# Editing a minibinder against a clostridial DUF3908 protein

A tryptophan in a loop marks the binding site on this target, a DUF3908 domain-containing protein from Clostridia. Around it lie other aromatic side chains, several asparagines and a few charged residues. The structures and binding effects described here were all computed, not measured.

Target sequence: MNVDFKEIKDYFYNNRYSNNIARKYAGMFEKVSQVIDEDDILYFYPKYLFVDEQTLQLYFILKNNKFIKVWINGDKHIVIEYFNINRIKSVTYECPLDDYGDYRLTLLFEENVEEITFISKEDTNEGWKYKFDKAIRSIAKYFAQINNHRY

Starting binder, 63 residues: KKLTAKELLDLADEVYNGFMQSDFDGMGAEDDEELREKYRKLAADYQKEYADLMKRAREALAQ

Predicted starting complex, target first:
Amino acid sequence: MNVDFKEIKDYFYNNRYSNNIARKYAGMFEKVSQVIDEDDILYFYPKYLFVDEQTLQLYFILKNNKFIKVWINGDKHIVIEYFNINRIKSVTYECPLDDYGDYRLTLLFEENVEEITFISKEDTNEGWKYKFDKAIRSIAKYFAQINNHRY
Amino acid sequence: KKLTAKELLDLADEVYNGFMQSDFDGMGAEDDEELREKYRKLAADYQKEYADLMKRAREALAQ
């Protein structure tokens, strides 16, 4: 399995009758599918997926440079937050010098918006760390390409 | 020990979450055979425990 929206959506859907957390997340993925076309997803990042004492947050970079965060507020509401990528003040990419180490991407926005971080060591478990490293590298490359084409 | 059907179902839910965490970690570790085998064994143990709890819960509900 890869860090892929459809594969992870199907995983929770297939387990929805056996576990309460899977049922809740299957519902979240279904609601996201009502507002996001899978064909528009350029990058997907499921921060805190199966991380103890953390709540799953879904991040999407879509066509037309739309950046979206999705989470569940309590047990009541699915929240979809839309960011304007043109309002990002800085993008900080940290990668290791050797074959071992941690990848980090930090998005600092203008004004009083809380910064967004992608940190493979913190955002996933042992089995997925390297796949999250690859996801962070790809997203960092996306942001570098956007800056090169910006006026 | 004698647990109620509700208590057995609550435990089964917790055990299934352990199954999903282990199963998912194994899928992520596709190129590391030793790590994948570790998580395969853990997932299998959780699955066995889940099946036992669900059997006991069904028996308690049938009383």
């Amino acid at each position: 399995m890869n860090v892929d929206f459809k594969e992870i959506k199907d995983y929770f859907y297939n387990n929805r009758y056996s576990n309460n957390i899977a049922r809740k997340y299957a519902g979240m993925f279904e609601k996201v599918s009502q507002v996001i076309d899978e064909d528009d997803i350029l990058y997907f990042y499921p921060k805190y997926l199966f991380v103890d004492e953390q709540t799953l947050q879904l991040y999407f970079i879509l066509k037309n440079n739309k950046f979206i965060k999705v989470w569940i507020n309590g047990d009541k509401h699915i929240v979809i937050e839309y960011f304007n990528i043109n309002r990002i003040k800085s993008v900080t990419y940290e990668c290791p010098l050797d074959d071992y180490g941690d990848y980090r991407l930090t998005l600092l926005f203008e004004e009083n918006v809380e910064e967004i971080t992608f940190i493979s060591k913190e955002d996933t478990n042992e089995g997925w760390k390297y796949k999250f490293d690859k996801a962070i590298r790809s997203i960092a490359k996306y942001f570098a390409q956007i800056n090169n084409h910006r006026y | 020990k004698k647990l109620t059907a509700k208590e057995l179902l609550d435990l089964a839910d917790e055990v299934y979450n352990g199954f999903m965490q282990s199963d998912f970690d194994g899928m992520g570790a596709e190129d590391d055979e030793e790590l994948r085998e570790k998580y395969r064994k853990l997932a299998a143990d959780y699955q066995k425990e889940y099946a036992d709890l669900m059997k006991r819960a069904r028996e308690a509900l049938a009383q």

The binder met the target mainly through helix 1, helped by the following loop and helix 2. Each variant was made from, and compared with, the parent, meaning the best design up to that point.

## 1. D13N and Q21E

Both edits fell in helix 1. Binder D13 had hydrogen-bonded to target N19 and the backbone of N20, while binder Q21 had rested against target F50.

Engineered into the parent, the pair was predicted to loosen binding greatly. No reliable pose emerged. Removing the charge at 13 may have weakened its hydrogen bonds, or the new acid at 21 may have been repelled by target D52, but the effects could not be separated.

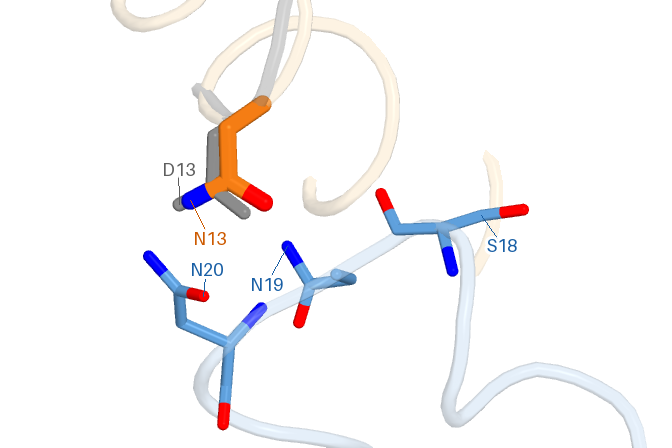
D13N on the parent's pose near target S18, N19 and N20, with the old side chain gray, the new one orange and target residues blue. Dashes in these pictures mark polar contacts in a single prediction; the text goes by what most predictions agree on, which may be fewer bonds.

## 2. N17Y

Binder N17, in helix 1, had only grazed target N19, I21 and F50.

The N17Y complex was predicted to be tighter than the parent's. The tyrosine packed against all three, its ring probably covering a partly hydrophobic surface that asparagine was too short to reach. Binder M20 also gained contact with target F12, and binder Q21 a hydrogen bond to the backbone of target F50. This variant became the parent.

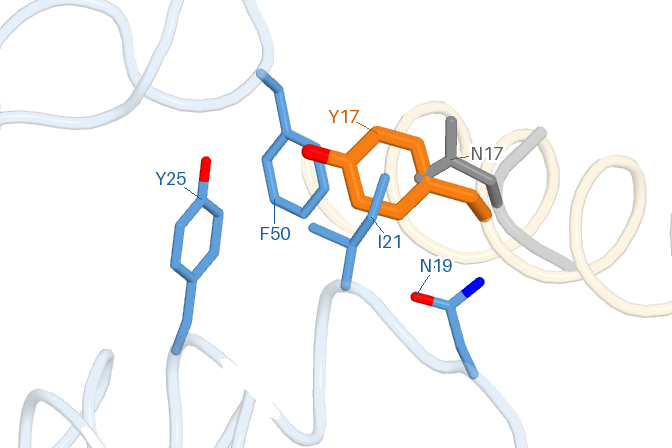
N17Y with target N19, I21, Y25 and F50.

## 3. M20I and F24I

In helix 1, binder M20 had nestled among target Y11, F12, N15, N19, A22 and F50. Binder F24 had lain against target I8, Y11, L49, F50 and W128.

Introduced together, the edits severely impaired predicted binding, leaving no trustworthy pose. Isoleucine is hydrophobic too, but short and branched near the backbone, so it may have lacked methionine's reach, phenylalanine's flat face, or both.

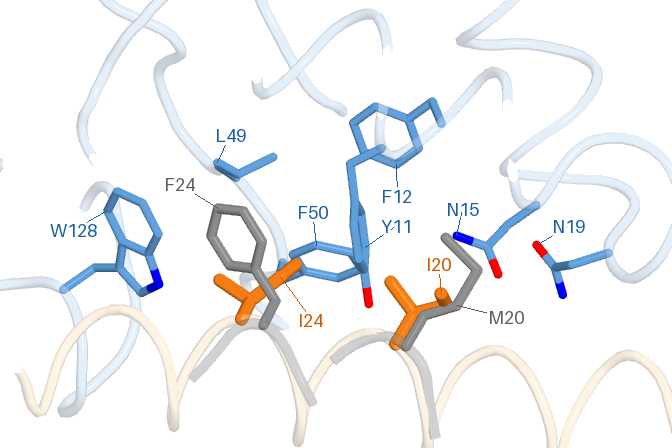
M20I and F24I on the parent's pose, with target Y11, F12, N15, N19, L49, F50 and W128.

## 4. Y16S

Binder Y16, in helix 1, had hydrogen-bonded to target N15 and lain across N15, S18 and N19.

With Y16S, the binder's modelled hold loosened. Serine hydrogen-bonded to target N19 and the backbone of S18 and still touched N19, but lost N15. Binder D13 and M20 each gave up an interaction with target N19, and binder D25 its bond to target G127. The new hydrogen bonds apparently could not replace the ring's broad coverage.

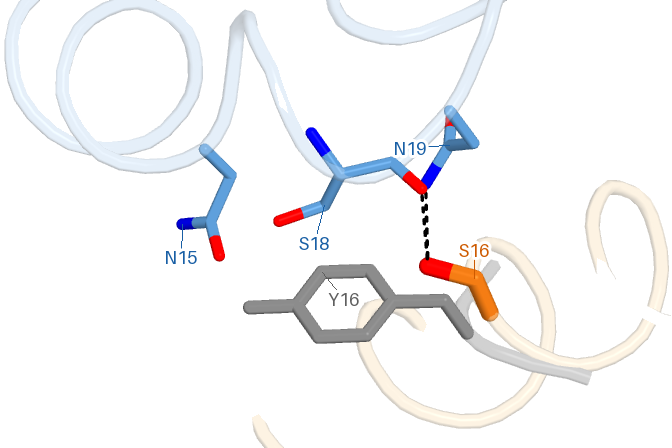
Y16S with target N15, S18 and N19.

## 5. Q21D and L35F

Binder Q21 had packed on target F50 and hydrogen-bonded to its backbone. Binder L35, in helix 2, had leaned on target E126.

The resulting variant was predicted to be a far looser binder than the parent, and could not be placed with confidence. As in variant 1, an acid at 21 may have been unwelcome near target D52, though the bulkier ring at 35 was also a possible cause.

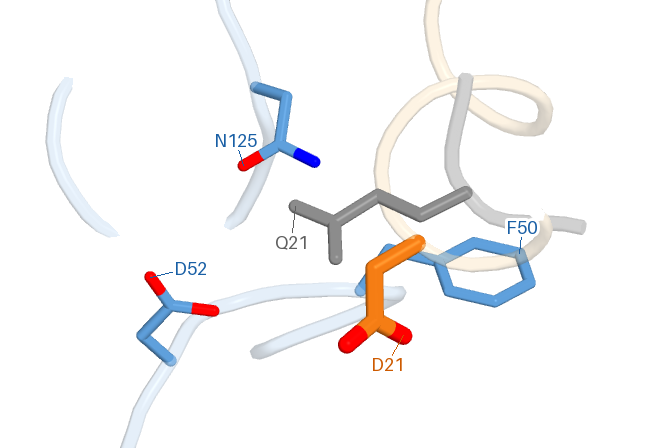
Q21D on the parent's pose, with target F50, D52 and N125.

## 6. Q21W

This edit put a large aromatic ring in place of binder Q21, which had both packed on and hydrogen-bonded to target F50.

Engineered into the parent, Q21W loosened predicted binding. Tryptophan still touched target F50 but lost the hydrogen bond and found no new partner. Its bulk may have been awkward at this partly polar spot.

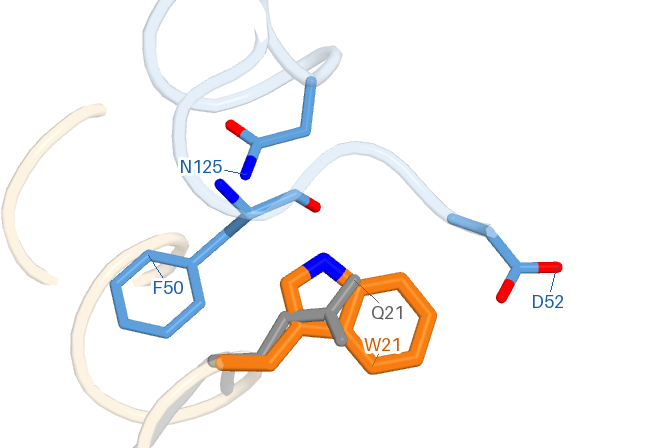
Q21W with target F50, D52 and N125.

## 7. F24Y and E30K

Binder F24 had occupied the pocket formed by target I8, Y11, L49, F50 and W128. Binder E30, in the loop, had formed a salt bridge with target K131.

The complex was computed to be much weaker than the parent's, with no dependable pose. A hydroxyl can be costly to bury in a hydrophobic pocket, and a lysine at 30 would be expected to repel target K131. Either could have been responsible.

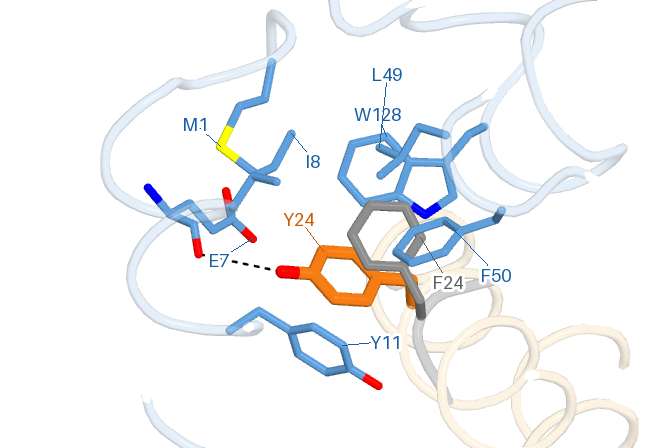
F24Y with target M1, E7, I8, Y11, L49, F50 and W128.

## 8. F24W and D25T

Besides occupying that pocket, binder F24 had made a backbone hydrogen bond to target W128. Its neighbor in helix 1, D25, had hydrogen-bonded to target N125 and the backbone of G127.

Introduced together, these edits improved predicted binding. Binder W24 retained phenylalanine's partners, while T25 kept target N125 but lost the bond to G127. Binder Q21 switched its hydrogen bond from target F50 to D52. The larger ring may have filled the pocket more fully, though neither edit was tried alone. This variant became the parent.

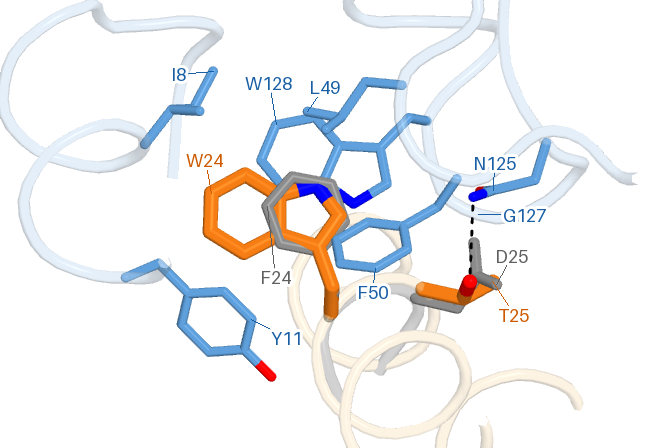
F24W and D25T with target I8, Y11, L49, F50, N125, G127 and W128.

## 9. L35I

Binder L35, in helix 2, had packed against target E126.

With L35I, the predicted hold was essentially unchanged. Isoleucine only brushed target E126 and G127, while binder E30 gained contact with target M1. Close packing at 35 seemed to contribute little, and the parent was kept.

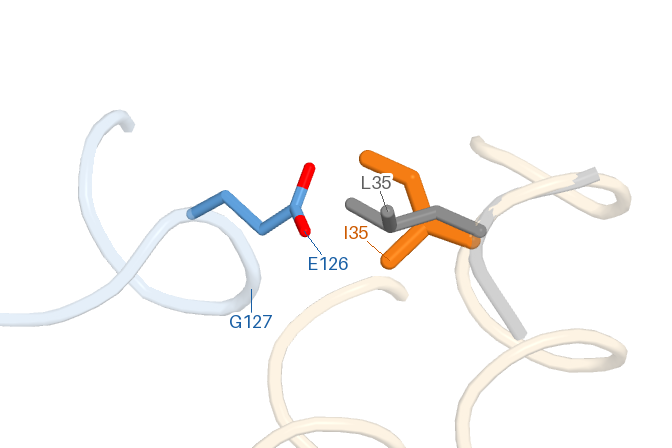
L35I with target E126 and G127.

## 10. Q21L

In this parent, binder Q21 had touched target F50 and hydrogen-bonded to target D52.

The Q21L variant was predicted to bind about as tightly as the parent. Leucine kept the F50 contact without the hydrogen bond, and binder D13 lost its packing on target N19. A neutral, medium-sized side chain apparently sufficed, suggesting that tryptophan's problem had been more than a missing hydrogen bond. The edit was not carried forward.

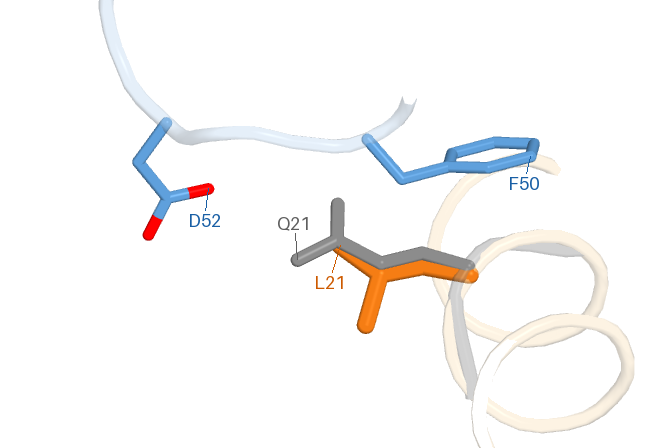
Q21L with target F50 and D52.

## 11. M27I

Binder M27, late in helix 1, had rested on target Y11.

Engineered into the parent, M27I roughly preserved predicted binding. Isoleucine touched target W128 instead, plausibly an even trade between aromatic partners. The parent stayed.

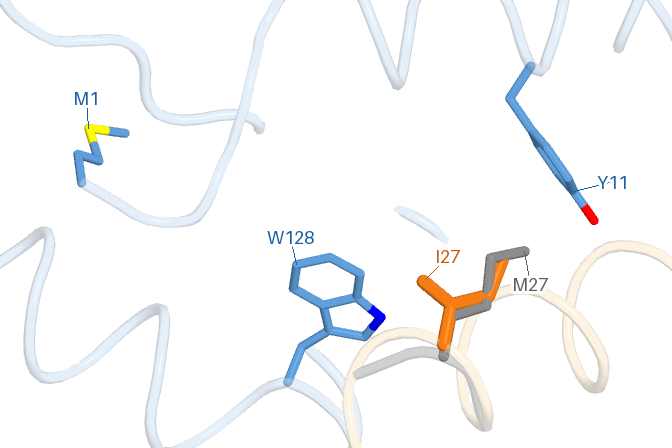
M27I with target M1, Y11 and W128.

## 12. F19Y

Binder F19, in helix 1, had made no lasting contact with the target.

The modelled F19Y complex was about as tight as the parent's. Tyrosine made no steady contact either, so its hydroxyl probably had nothing to offer the interface. The edit was dropped.

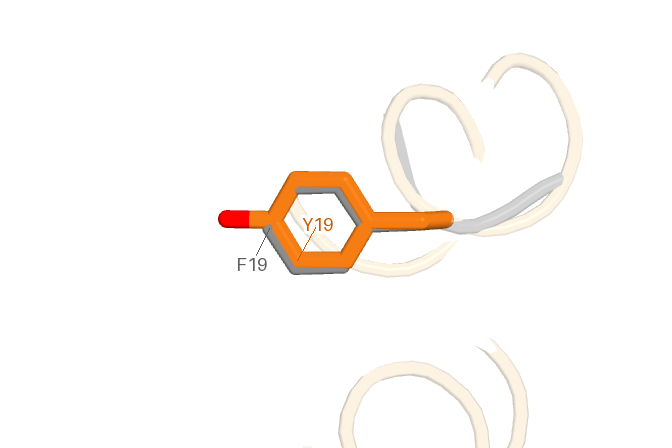
F19Y, with no target residue close enough to draw.

## 13. G26A

Binder G26, also in helix 1, had no consistent partner on the target.

When introduced, G26A had no clear effect on predicted binding, and alanine likewise stayed clear of the target. Alanine generally favors helices more than glycine does, but no benefit showed here, and the parent was retained.

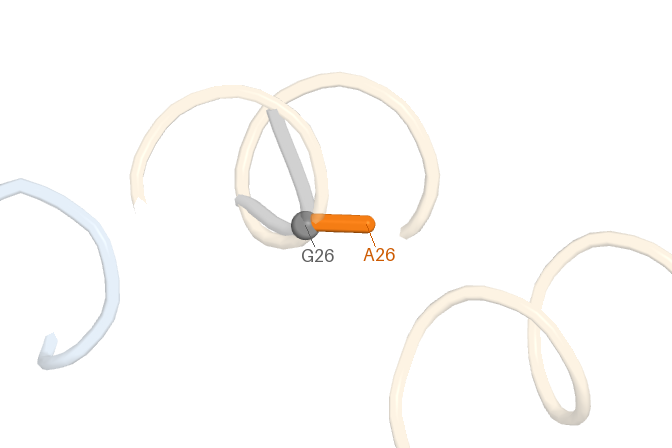
G26A, with no target residue close enough to draw.

## 14. K38R

Binder K38, in helix 2, had formed a salt bridge with target E126.

With K38R, the computed hold stayed about the same. Arginine kept the charge but made no steady contact, suggesting that this bridge was dispensable. The parent remained in place.

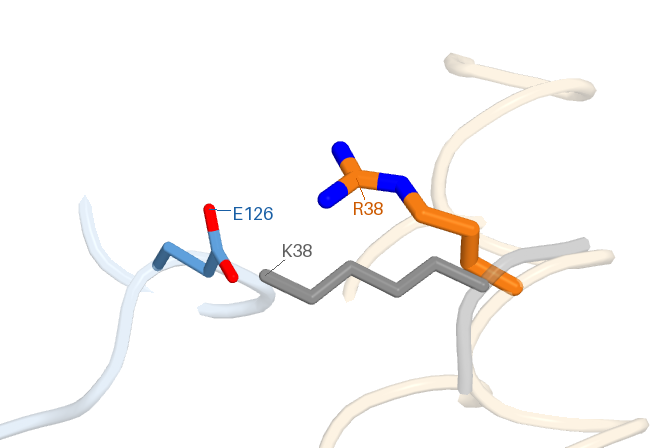
K38R with target E126.

## 15. D23T and L35Y

Binder D23, in helix 1, had hydrogen-bonded to target Y11, and binder L35 had packed on target E126.

This variant was predicted to be a much looser binder than the parent. Binder T23 lost target Y11, as did binder M27. Binder Y35 packed on and hydrogen-bonded to target E126, but binder Y39 lost its hold on that residue. The missing bond to Y11 may have mattered, or the ring at 35 may have displaced Y39; the paired edits left this open.

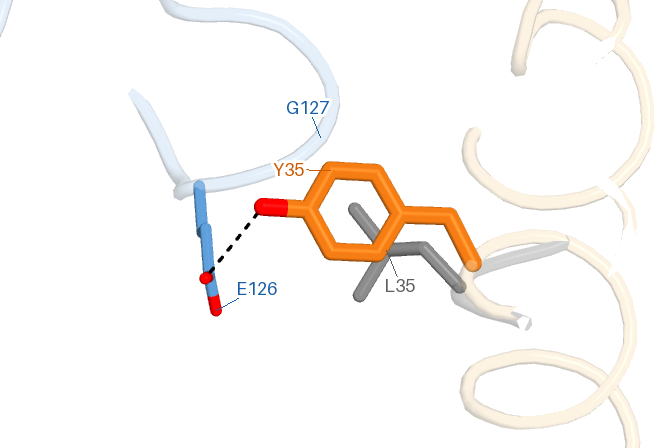
L35Y with target E126 and G127.

## 16. K2N and E33S

Neither binder K2, near the N terminus, nor binder E33, in helix 2, had steadily touched the target.

Engineered into the parent, the pair left predicted binding about the same. Neither new residue engaged the target, the likely reason, and the edits were not kept.

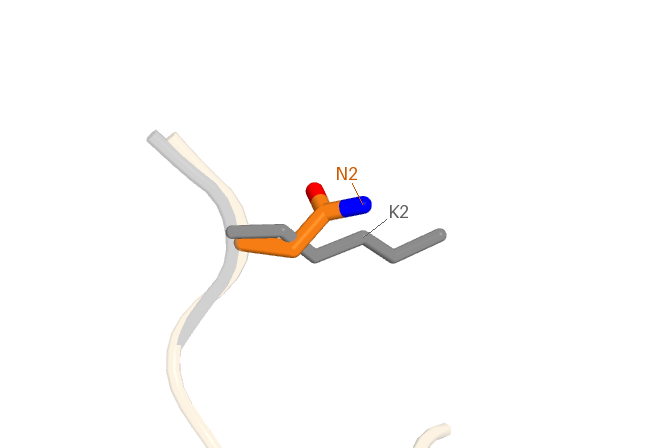
K2N, with no target residue close enough to draw.

## The resulting design

The best design was variant 8, carrying N17Y, F24W and D25T. It was predicted to bind far better than the starting binder, with a confidently modelled interface.

Its sequence: KKLTAKELLDLADEVYYGFMQSDWTGMGAEDDEELREKYRKLAADYQKEYADLMKRAREALAQ

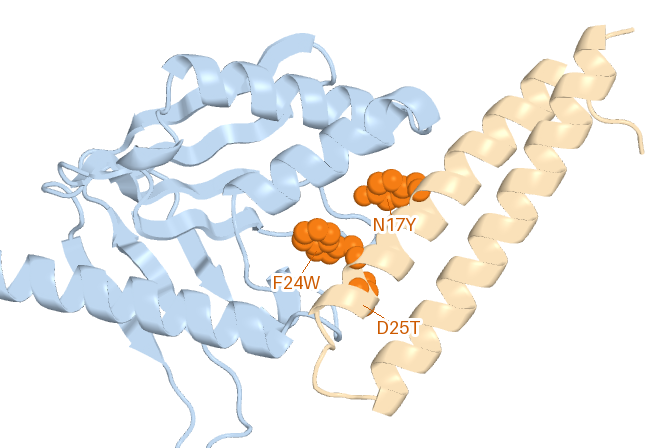
The whole complex, with the target pale blue, the binder pale orange and the side chains that differ from the start as orange spheres.

## What this target wants

The predictions favor a helix that presents large side chains to the target's aromatic patch. At binder position 24 they favor tryptophan, tested only alongside T25, against target I8, Y11, L49, F50 and W128. Flexible methionine suits 20, beside target Y11, F12 and F50. Tyrosines suit 17, over target N19, I21 and F50, and 16, across target N15, S18 and N19. Position 21 takes a neutral, medium-sized residue such as glutamine or leucine.

Around this core, the modelled interface pairs binder D13 with target N19 and N20, D23 with Y11, T25 with N125, E30 with K131, and Y39 with E126. These seem worth keeping, though none was tested alone. Conservative swaps were tolerated at binder 27, 35 and 38, as were the edits away from the interface.

The predictions argue against serine at 16 and tryptophan at 21. On the weaker evidence of paired edits, they also disfavor acids at 21, aromatic rings at 35, isoleucine at 20 or 24, tyrosine at 24, and giving up the acids at 13, 23 or 30.